Side-chain swaps in a minibinder against a Pseudonocardia sigma factor

A tyrosine on a helix, with an arginine beside it and another a turn away, marks this site on a sigma factor from Pseudonocardia sp. Nothing here comes from an experiment: the structures and all effects on binding are computed.

Target sequence: MTETRDEEFDAYLAAAIRGDRVAVDFILRTTGPLVVRYCRARLGRTERTFASADDVAQEVCMAVLTALSSYRDQGRGFLAFVYGIAAHKVIDAHRAAGRHRSEPVPAV

Starting 74-residue minibinder: MTIEEVQEAMDMFAEFMRERTGEEVDFDDVDPIVIAAIQDVPQGIDEEELEEELEELDEEDKEILREFHRRVRA

This is the structural model for those sequences.
């Protein structure tokens, strides 16, 4: 009976890093809702819906999976790594929105 | 903002809280809204931007993040 929530997560994380499909699914189920809440907090305030924030959250989850094999624990934990990726994607989303938007009003 | 800058922001907050409370921060227990604010503070957001990010949080969390913001700006 050595399984605790933190120990179970770390075991699944190690297996997911090796490509275990069940472990990858566990990591996504655990982190996905947190990523959605983070992205909605940073992006959803400017939208009538959370649709674009949820799209960014999906991009974050995909990027986490891609980067998973290069993850190294430096004492900060896996969620700090996830939130770093999320921050980068949110910043890119804000910059992309600024570049695509022109004010239709000439000047004020 | 890079992954390294985000990791540094999280480290800065952990050290700040160690000074403040003497305890280690468990980021698994931290609301993602607070995480977002922690990451923005070292990037130089102003007080108005910070307050907008904190709007939904209780006053205790807001005050902690305001103190962190002042610490980083020093």
């Amino acid at each position: 009976m050595t399984e605790t929530r933190d120990e179970e997560f770390d075991a699944y994380l190690a297996a997911a890093i090796r490509g275990d499909r069940v472990a990858v699914d566990f990591i996504l189920r655990t982190t996905g809702p947190l990523v959605v809440r983070y992205c909605r907090a940073r992006l959803g305030r400017t939208e009538r819906t959370f649709a674009s924030a949820d799209d960014v959250a999906q991009e974050v989850c995909m990027a986490v999976l891609t980067a998973l094999s290069s993850y190294r624990d430096q004492g900060r934990g896996f969620l700090a790594f996830v939130y770093g990726i999320a921050a980068h994607k949110v910043i890119d989303a804000h910059r992309a929105a600024g570049r695509h938007r022109s004010e239709p009003v000439p000047a004020v | 903002m890079t992954i390294e800058e985000v990791q540094e922001a999280m480290d800065m907050f952990a050290e700040f809280m160690r000074e403040r409370t003497g305890e280690e921060v468990d980021f698994d227990d931290v609301d993602p809204i607070v995480i977002a604010a922690i990451q923005d503070v070292p990037q130089g957001i102003d007080e108005e931007e910070l307050e907008e990010e904190l709007e939904e949080l209780d006053e205790e969390d807001k005050e902690i993040l305001r103190e962190f913001h002042r610490r980083v700006r020093a």

That tyrosine is target Y38, and the arginines are R37 and R42. The binder's second helix lies across them. Each candidate makes its swaps in the running best, initially the starting binder.

Q: Should I33->Y go into affinity maturation?

A: No, it is predicted to undermine binding. I33, on the binder's second helix, rests against target R37. The variant has no reliable placement, so crowding by the larger ring is only a guess.

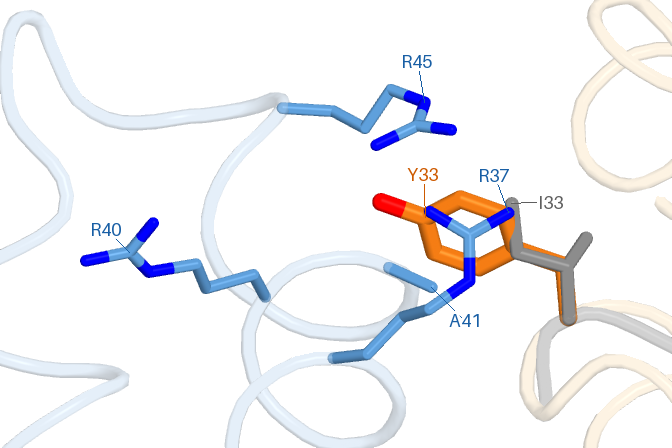
I33->Y near target R37 and A41, with the old side chain gray, the new one orange and target residues blue. Each close-up shows one of several predicted models, with close polar atoms joined by dashes; the text follows the consensus of the predictions, so the two can differ.

Q: Does I35->F + A36->W outperform the running best?

A: No, its predicted binding is far poorer. On the second helix, I35 meets target Y38 and Y83, and A36 meets target Y38 and R42. Two aromatic rings may overfill this space, though neither is tested alone.

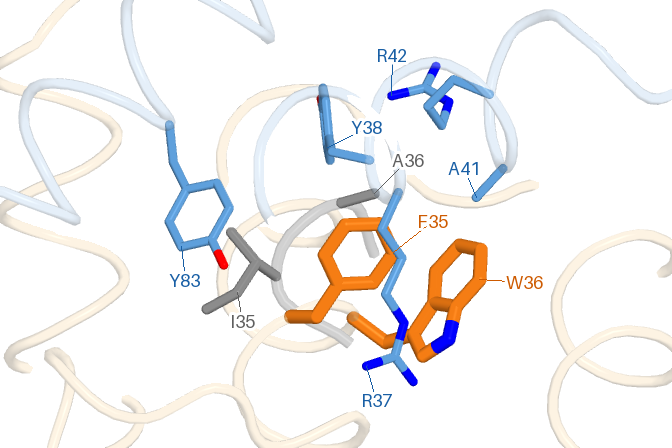
I35->F + A36->W among target Y38, R42 and Y83.

Q: Can you tell me how binding shifts, if at all, with Q7->M + D40->L?

A: It shifts downward in the prediction. Q7, on the first helix, has no lasting partner, while D40, on the second, forms a salt bridge with target R42. Leucine cannot supply that charge, which may explain the drop.

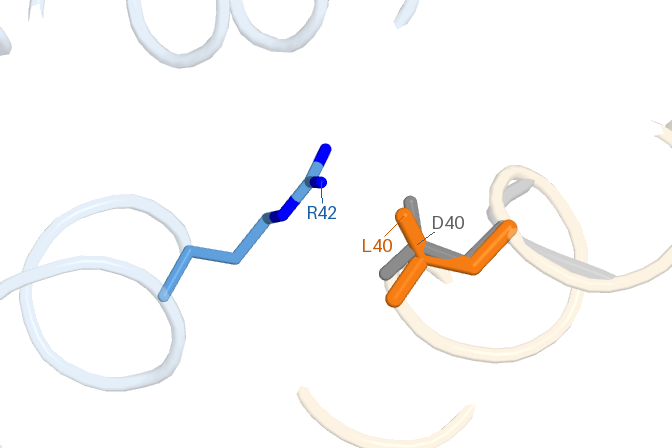
D40->L beside target R42.

Q: How would binding shift if the binder took on I3->W + I35->V?

A: It is expected to stay level. On the first helix, tryptophan reaches target G84, where I3 has no regular contact. Valine keeps target Y83 but loses Y38. The effects may be small or may cancel, and neither swap is kept.

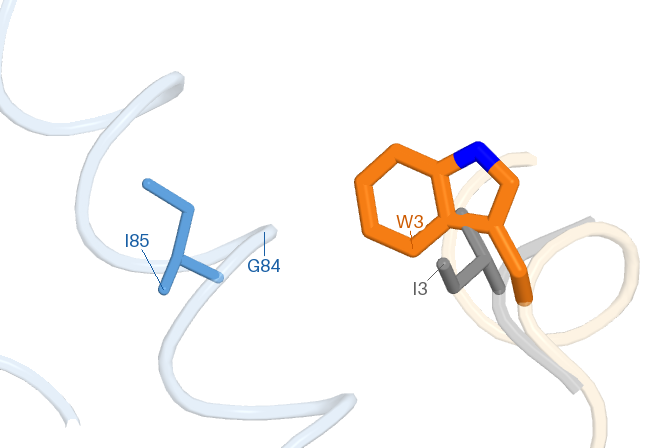
I3->W near target G84 and I85.

Q: Is A36->D likely to gain or lose affinity?

A: It is predicted to lose a great deal. Alanine fits against target Y38 and R42, whereas the variant finds no clear docking position. Burying a carboxylate there probably costs more than the nearby arginine repays.

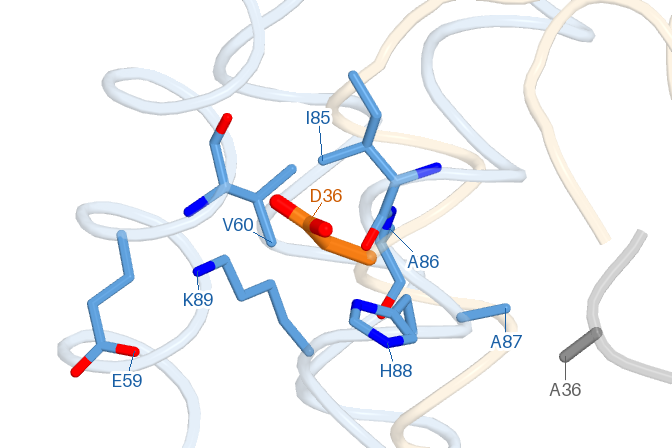
A36->D, shown with target A87, H88 and K89.

Q: Does D11->N + Q39->R belong in affinity maturation?

A: No, modelled binding falls sharply. First-helix D11 only grazes target R76, while second-helix Q39 hydrogen-bonds to target Y38. Arginine could disrupt that bond and repel target R42, but the asparagine may contribute too.

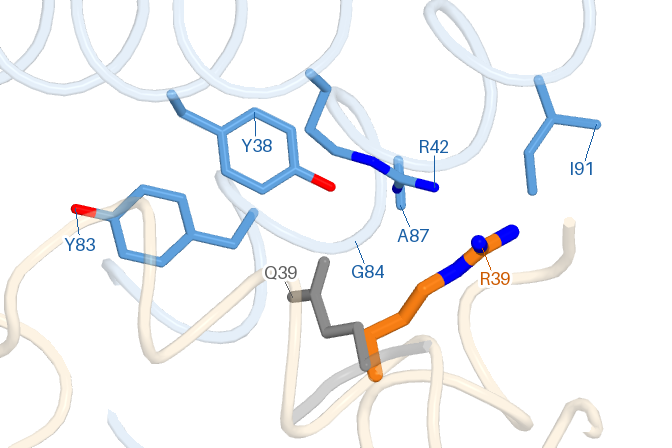
Q39->R near target Y38, R42 and Y83.

Q: Does D28->I + P32->L beat the running best?

A: No, it is predicted to underperform badly. Loop residue D28 touches target L79, and P32, at the start of the second helix, nestles among target L34, R37 and Y38. Losing proline's compact, rigid ring is a plausible cause, although the swaps are not separated.

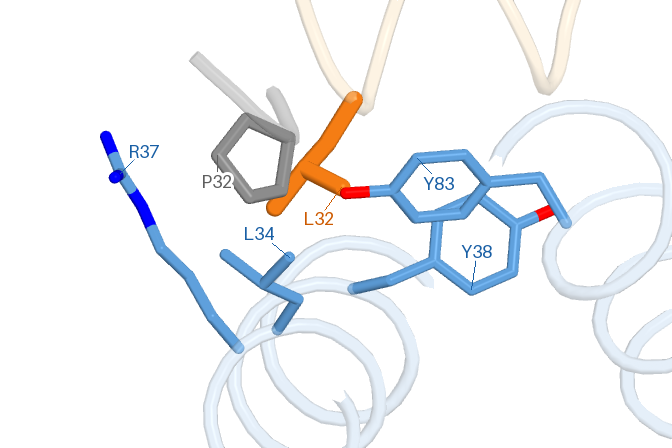
P32->L among target L34, R37 and Y38.

Q: How does binding shift, if at all, with Q7->M alone?

A: No shift is predicted. Methionine adds contact with target R76 and A80 to no evident benefit, and is not kept. This points to D40->L as the liability in the earlier pair.

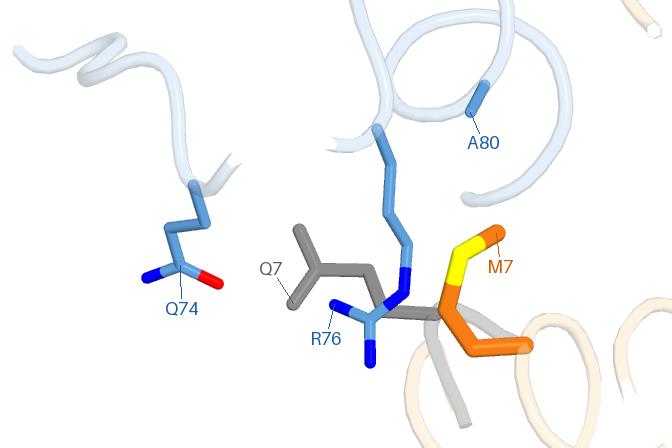
Q7->M beside target R76 and A80.

Q: What would happen to binding with D11->L + A36->P?

A: It is expected to weaken greatly. D11 merely brushes target R76, but A36 sits directly against target Y38 and R42. Proline lacks a backbone amide hydrogen and may distort the second helix, making it the likelier culprit.

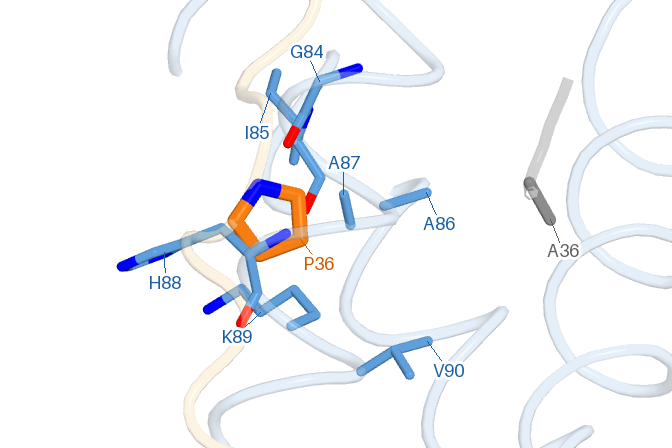
A36->P, shown with target G84, A87 and H88.

Q: Would I3->D gain or lose affinity?

A: It is predicted to gain. Where isoleucine has no consistent partner, aspartate lies against target H88 and hydrogen-bonds to it, plausibly anchoring the first helix. Binder E53 also picks up target A41. This candidate becomes the running best.

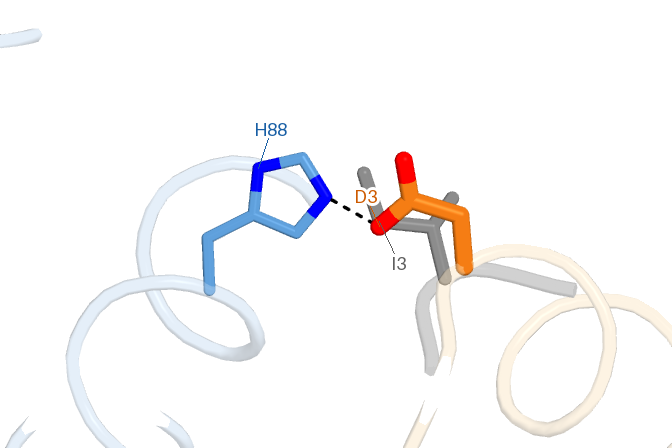
I3->D beside target H88.

Q: Should Q39->M be carried into affinity maturation?

A: No, computed binding declines. In the running best, Q39 hydrogen-bonds to target Y38 and R42. Methionine touches target Y38 and Y83 but cannot replace those bonds, and binder D3 loses its packing against target H88. New contacts elsewhere apparently fail to compensate.

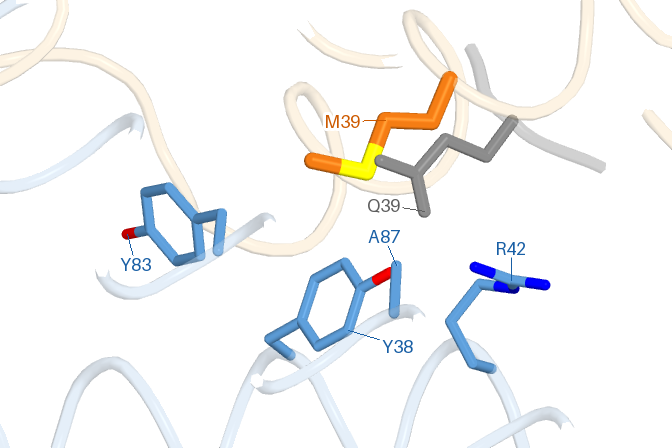
Q39->M among target Y38, R42 and Y83.

Q: Does D26->N + D28->L outperform the running best?

A: Yes, it is predicted to, and both loop swaps are kept. N26 reaches target D6, which an aspartate might repel. L28 gives up a hydrogen bond to the backbone of target L79 but lies against target F9 and L79, a hydrophobic patch suited to leucine. Binder M10 and F27 gain contacts too. Either swap could be responsible.

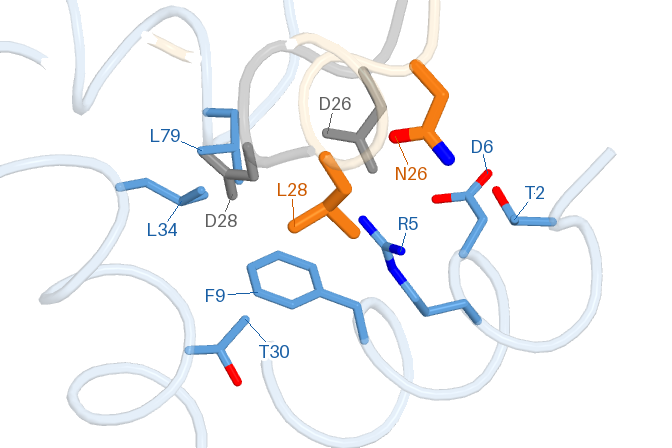
D26->N + D28->L near target D6, F9 and L79.

Q: Can you say whether binding moves with D29->N?

A: In the prediction it stays put. This loop residue's salt bridge with target R5 fades to a glancing touch, suggesting that the pairing adds little. D29 remains.

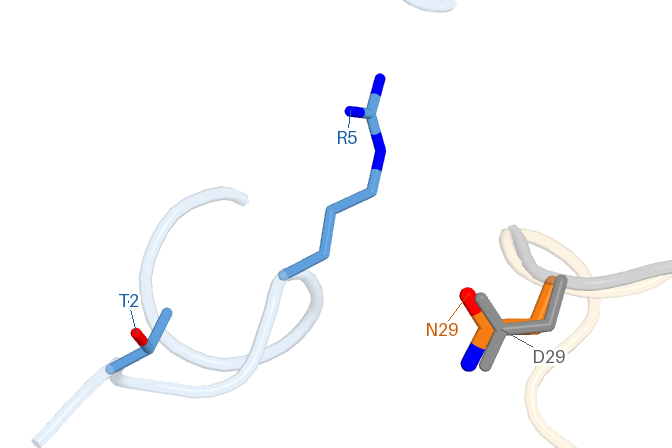
D29->N near target T2 and R5.

Q: How would binding respond to I35->G?

A: It is expected to weaken severely. Glycine removes the side chain that spans target Y38 and Y83, and its flexibility may also loosen the helix.

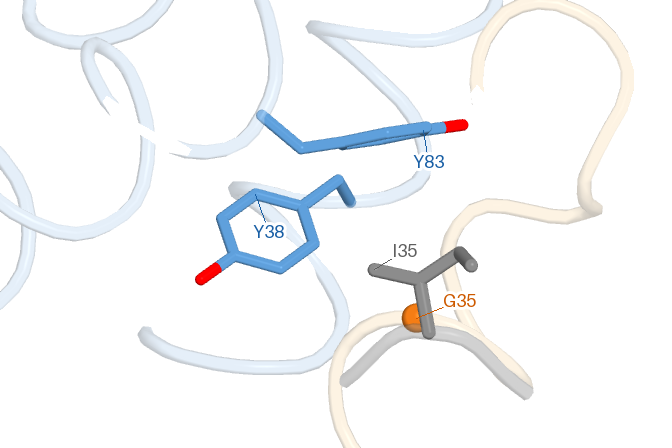
I35->G beside target Y38 and Y83.

Q: Is I35->Y + E52->W likely to gain or lose affinity?

A: A large loss is predicted. E52, on the third helix, has no stable hold on the target, so suspicion falls on position 35, where a ring may be too bulky for target Y38 and Y83.

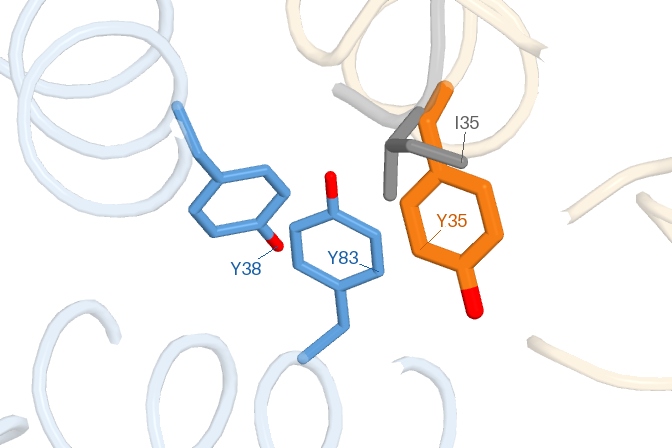
I35->Y next to target Y38 and Y83.

Q: Should F27->M go into affinity maturation?

A: It is optional, as modelled binding is about the same. In the loop, phenylalanine touches target L79 and A80, while methionine touches target L79 and Y83. Either hydrophobic side chain seems adequate, and F27 stays.

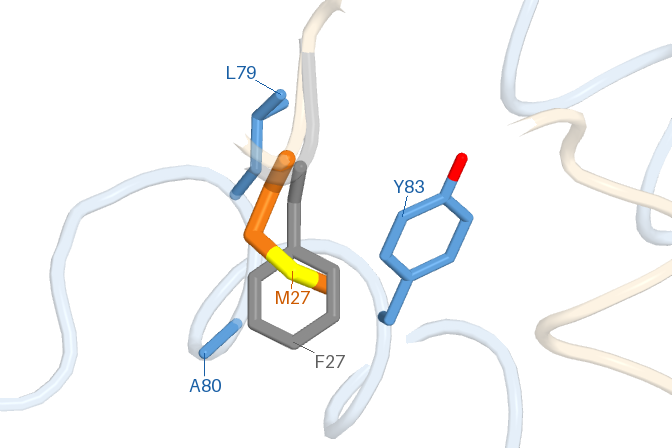
F27->M near target L79, A80 and Y83.

Q: Does P32->W + E52->W improve on the running best?

A: No, it falls far behind in predicted binding. P32 is now enclosed by target L34, R37, Y38 and Y83, probably too tightly to admit tryptophan. A cost from E52->W cannot be excluded.

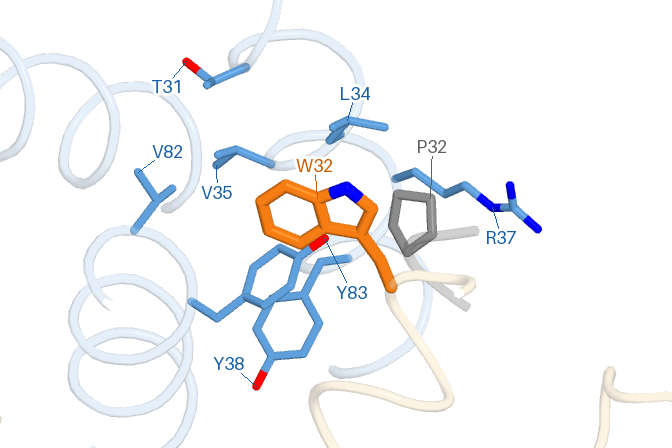
P32->W among target L34, R37, Y38 and Y83.

Q: Which way, if any, does binding shift with Q7->E + I35->R?

A: Steeply downward, by prediction. Q7 now touches target R76, which glutamate might suit. Arginine is the likelier problem, bringing a long, charged chain into isoleucine's place against target Y38 and Y83, but no dependable structure confirms this.

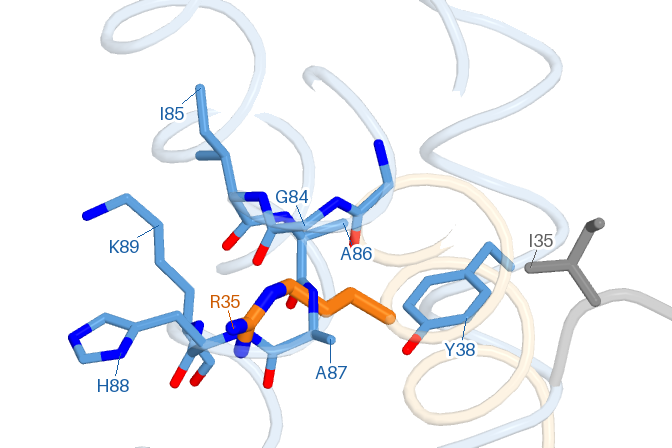
I35->R, shown with target Y38 and Y83.

Q: How would binding shift if the binder took on I33->L + A36->V?

A: It is predicted to strengthen greatly, and both swaps are kept. Leucine retains target R37 and adds A41. Valine meets target Y38 and R42 as alanine does, perhaps more snugly. Binder D11 settles against target R76, while P32 loses target Y83 and binder E56 loses a salt bridge with target R37. Fuller nonpolar packing may explain the gain, but neither swap can claim it alone.

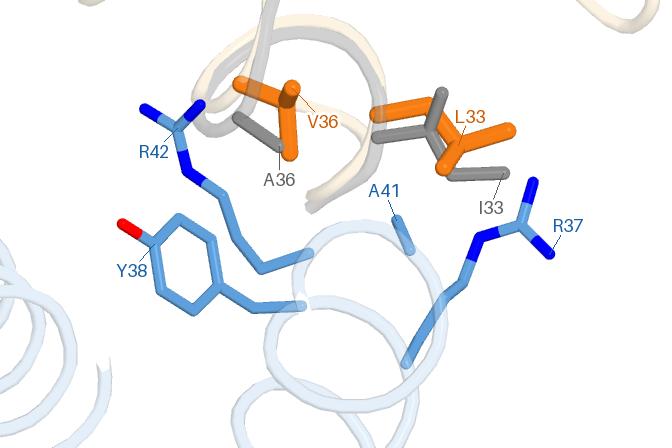
I33->L + A36->V against target R37, Y38, A41 and R42.

The best design overall carries I3->D + D26->N + D28->L + I33->L + A36->V and is predicted to bind far better than the start.

Its sequence: MTDEEVQEAMDMFAEFMRERTGEEVNFLDVDPLVIVAIQDVPQGIDEEELEEELEELDEEDKEILREFHRRVRA

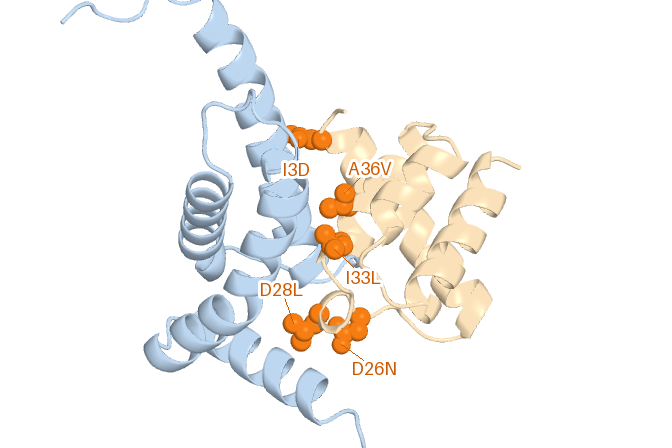
The whole final complex, with the target pale blue, the binder pale orange and side chains that differ from the start as orange spheres.

The predictions favor a helix that presents modest nonpolar side chains around target Y38: proline at binder position 32, leucine at 33, isoleucine or possibly valine at 35, and valine at 36. Polar residues border them, with Q39 hydrogen-bonding to target Y38 and R42, and D31 and D40 pairing with target R37 and R42 respectively. Farther out, they favor aspartate at 3 for target H88, and a loop combining a neutral residue at 26 with hydrophobic ones at 27 and 28 over target L79.

They disfavor tyrosine at binder position 33, glycine at 35, aspartate at 36, and nonpolar replacements at 39 or 40. Judging from paired swaps, it also seems best to avoid larger residues at 32, aromatics or arginine at 35, tryptophan or proline at 36, and arginine at 39.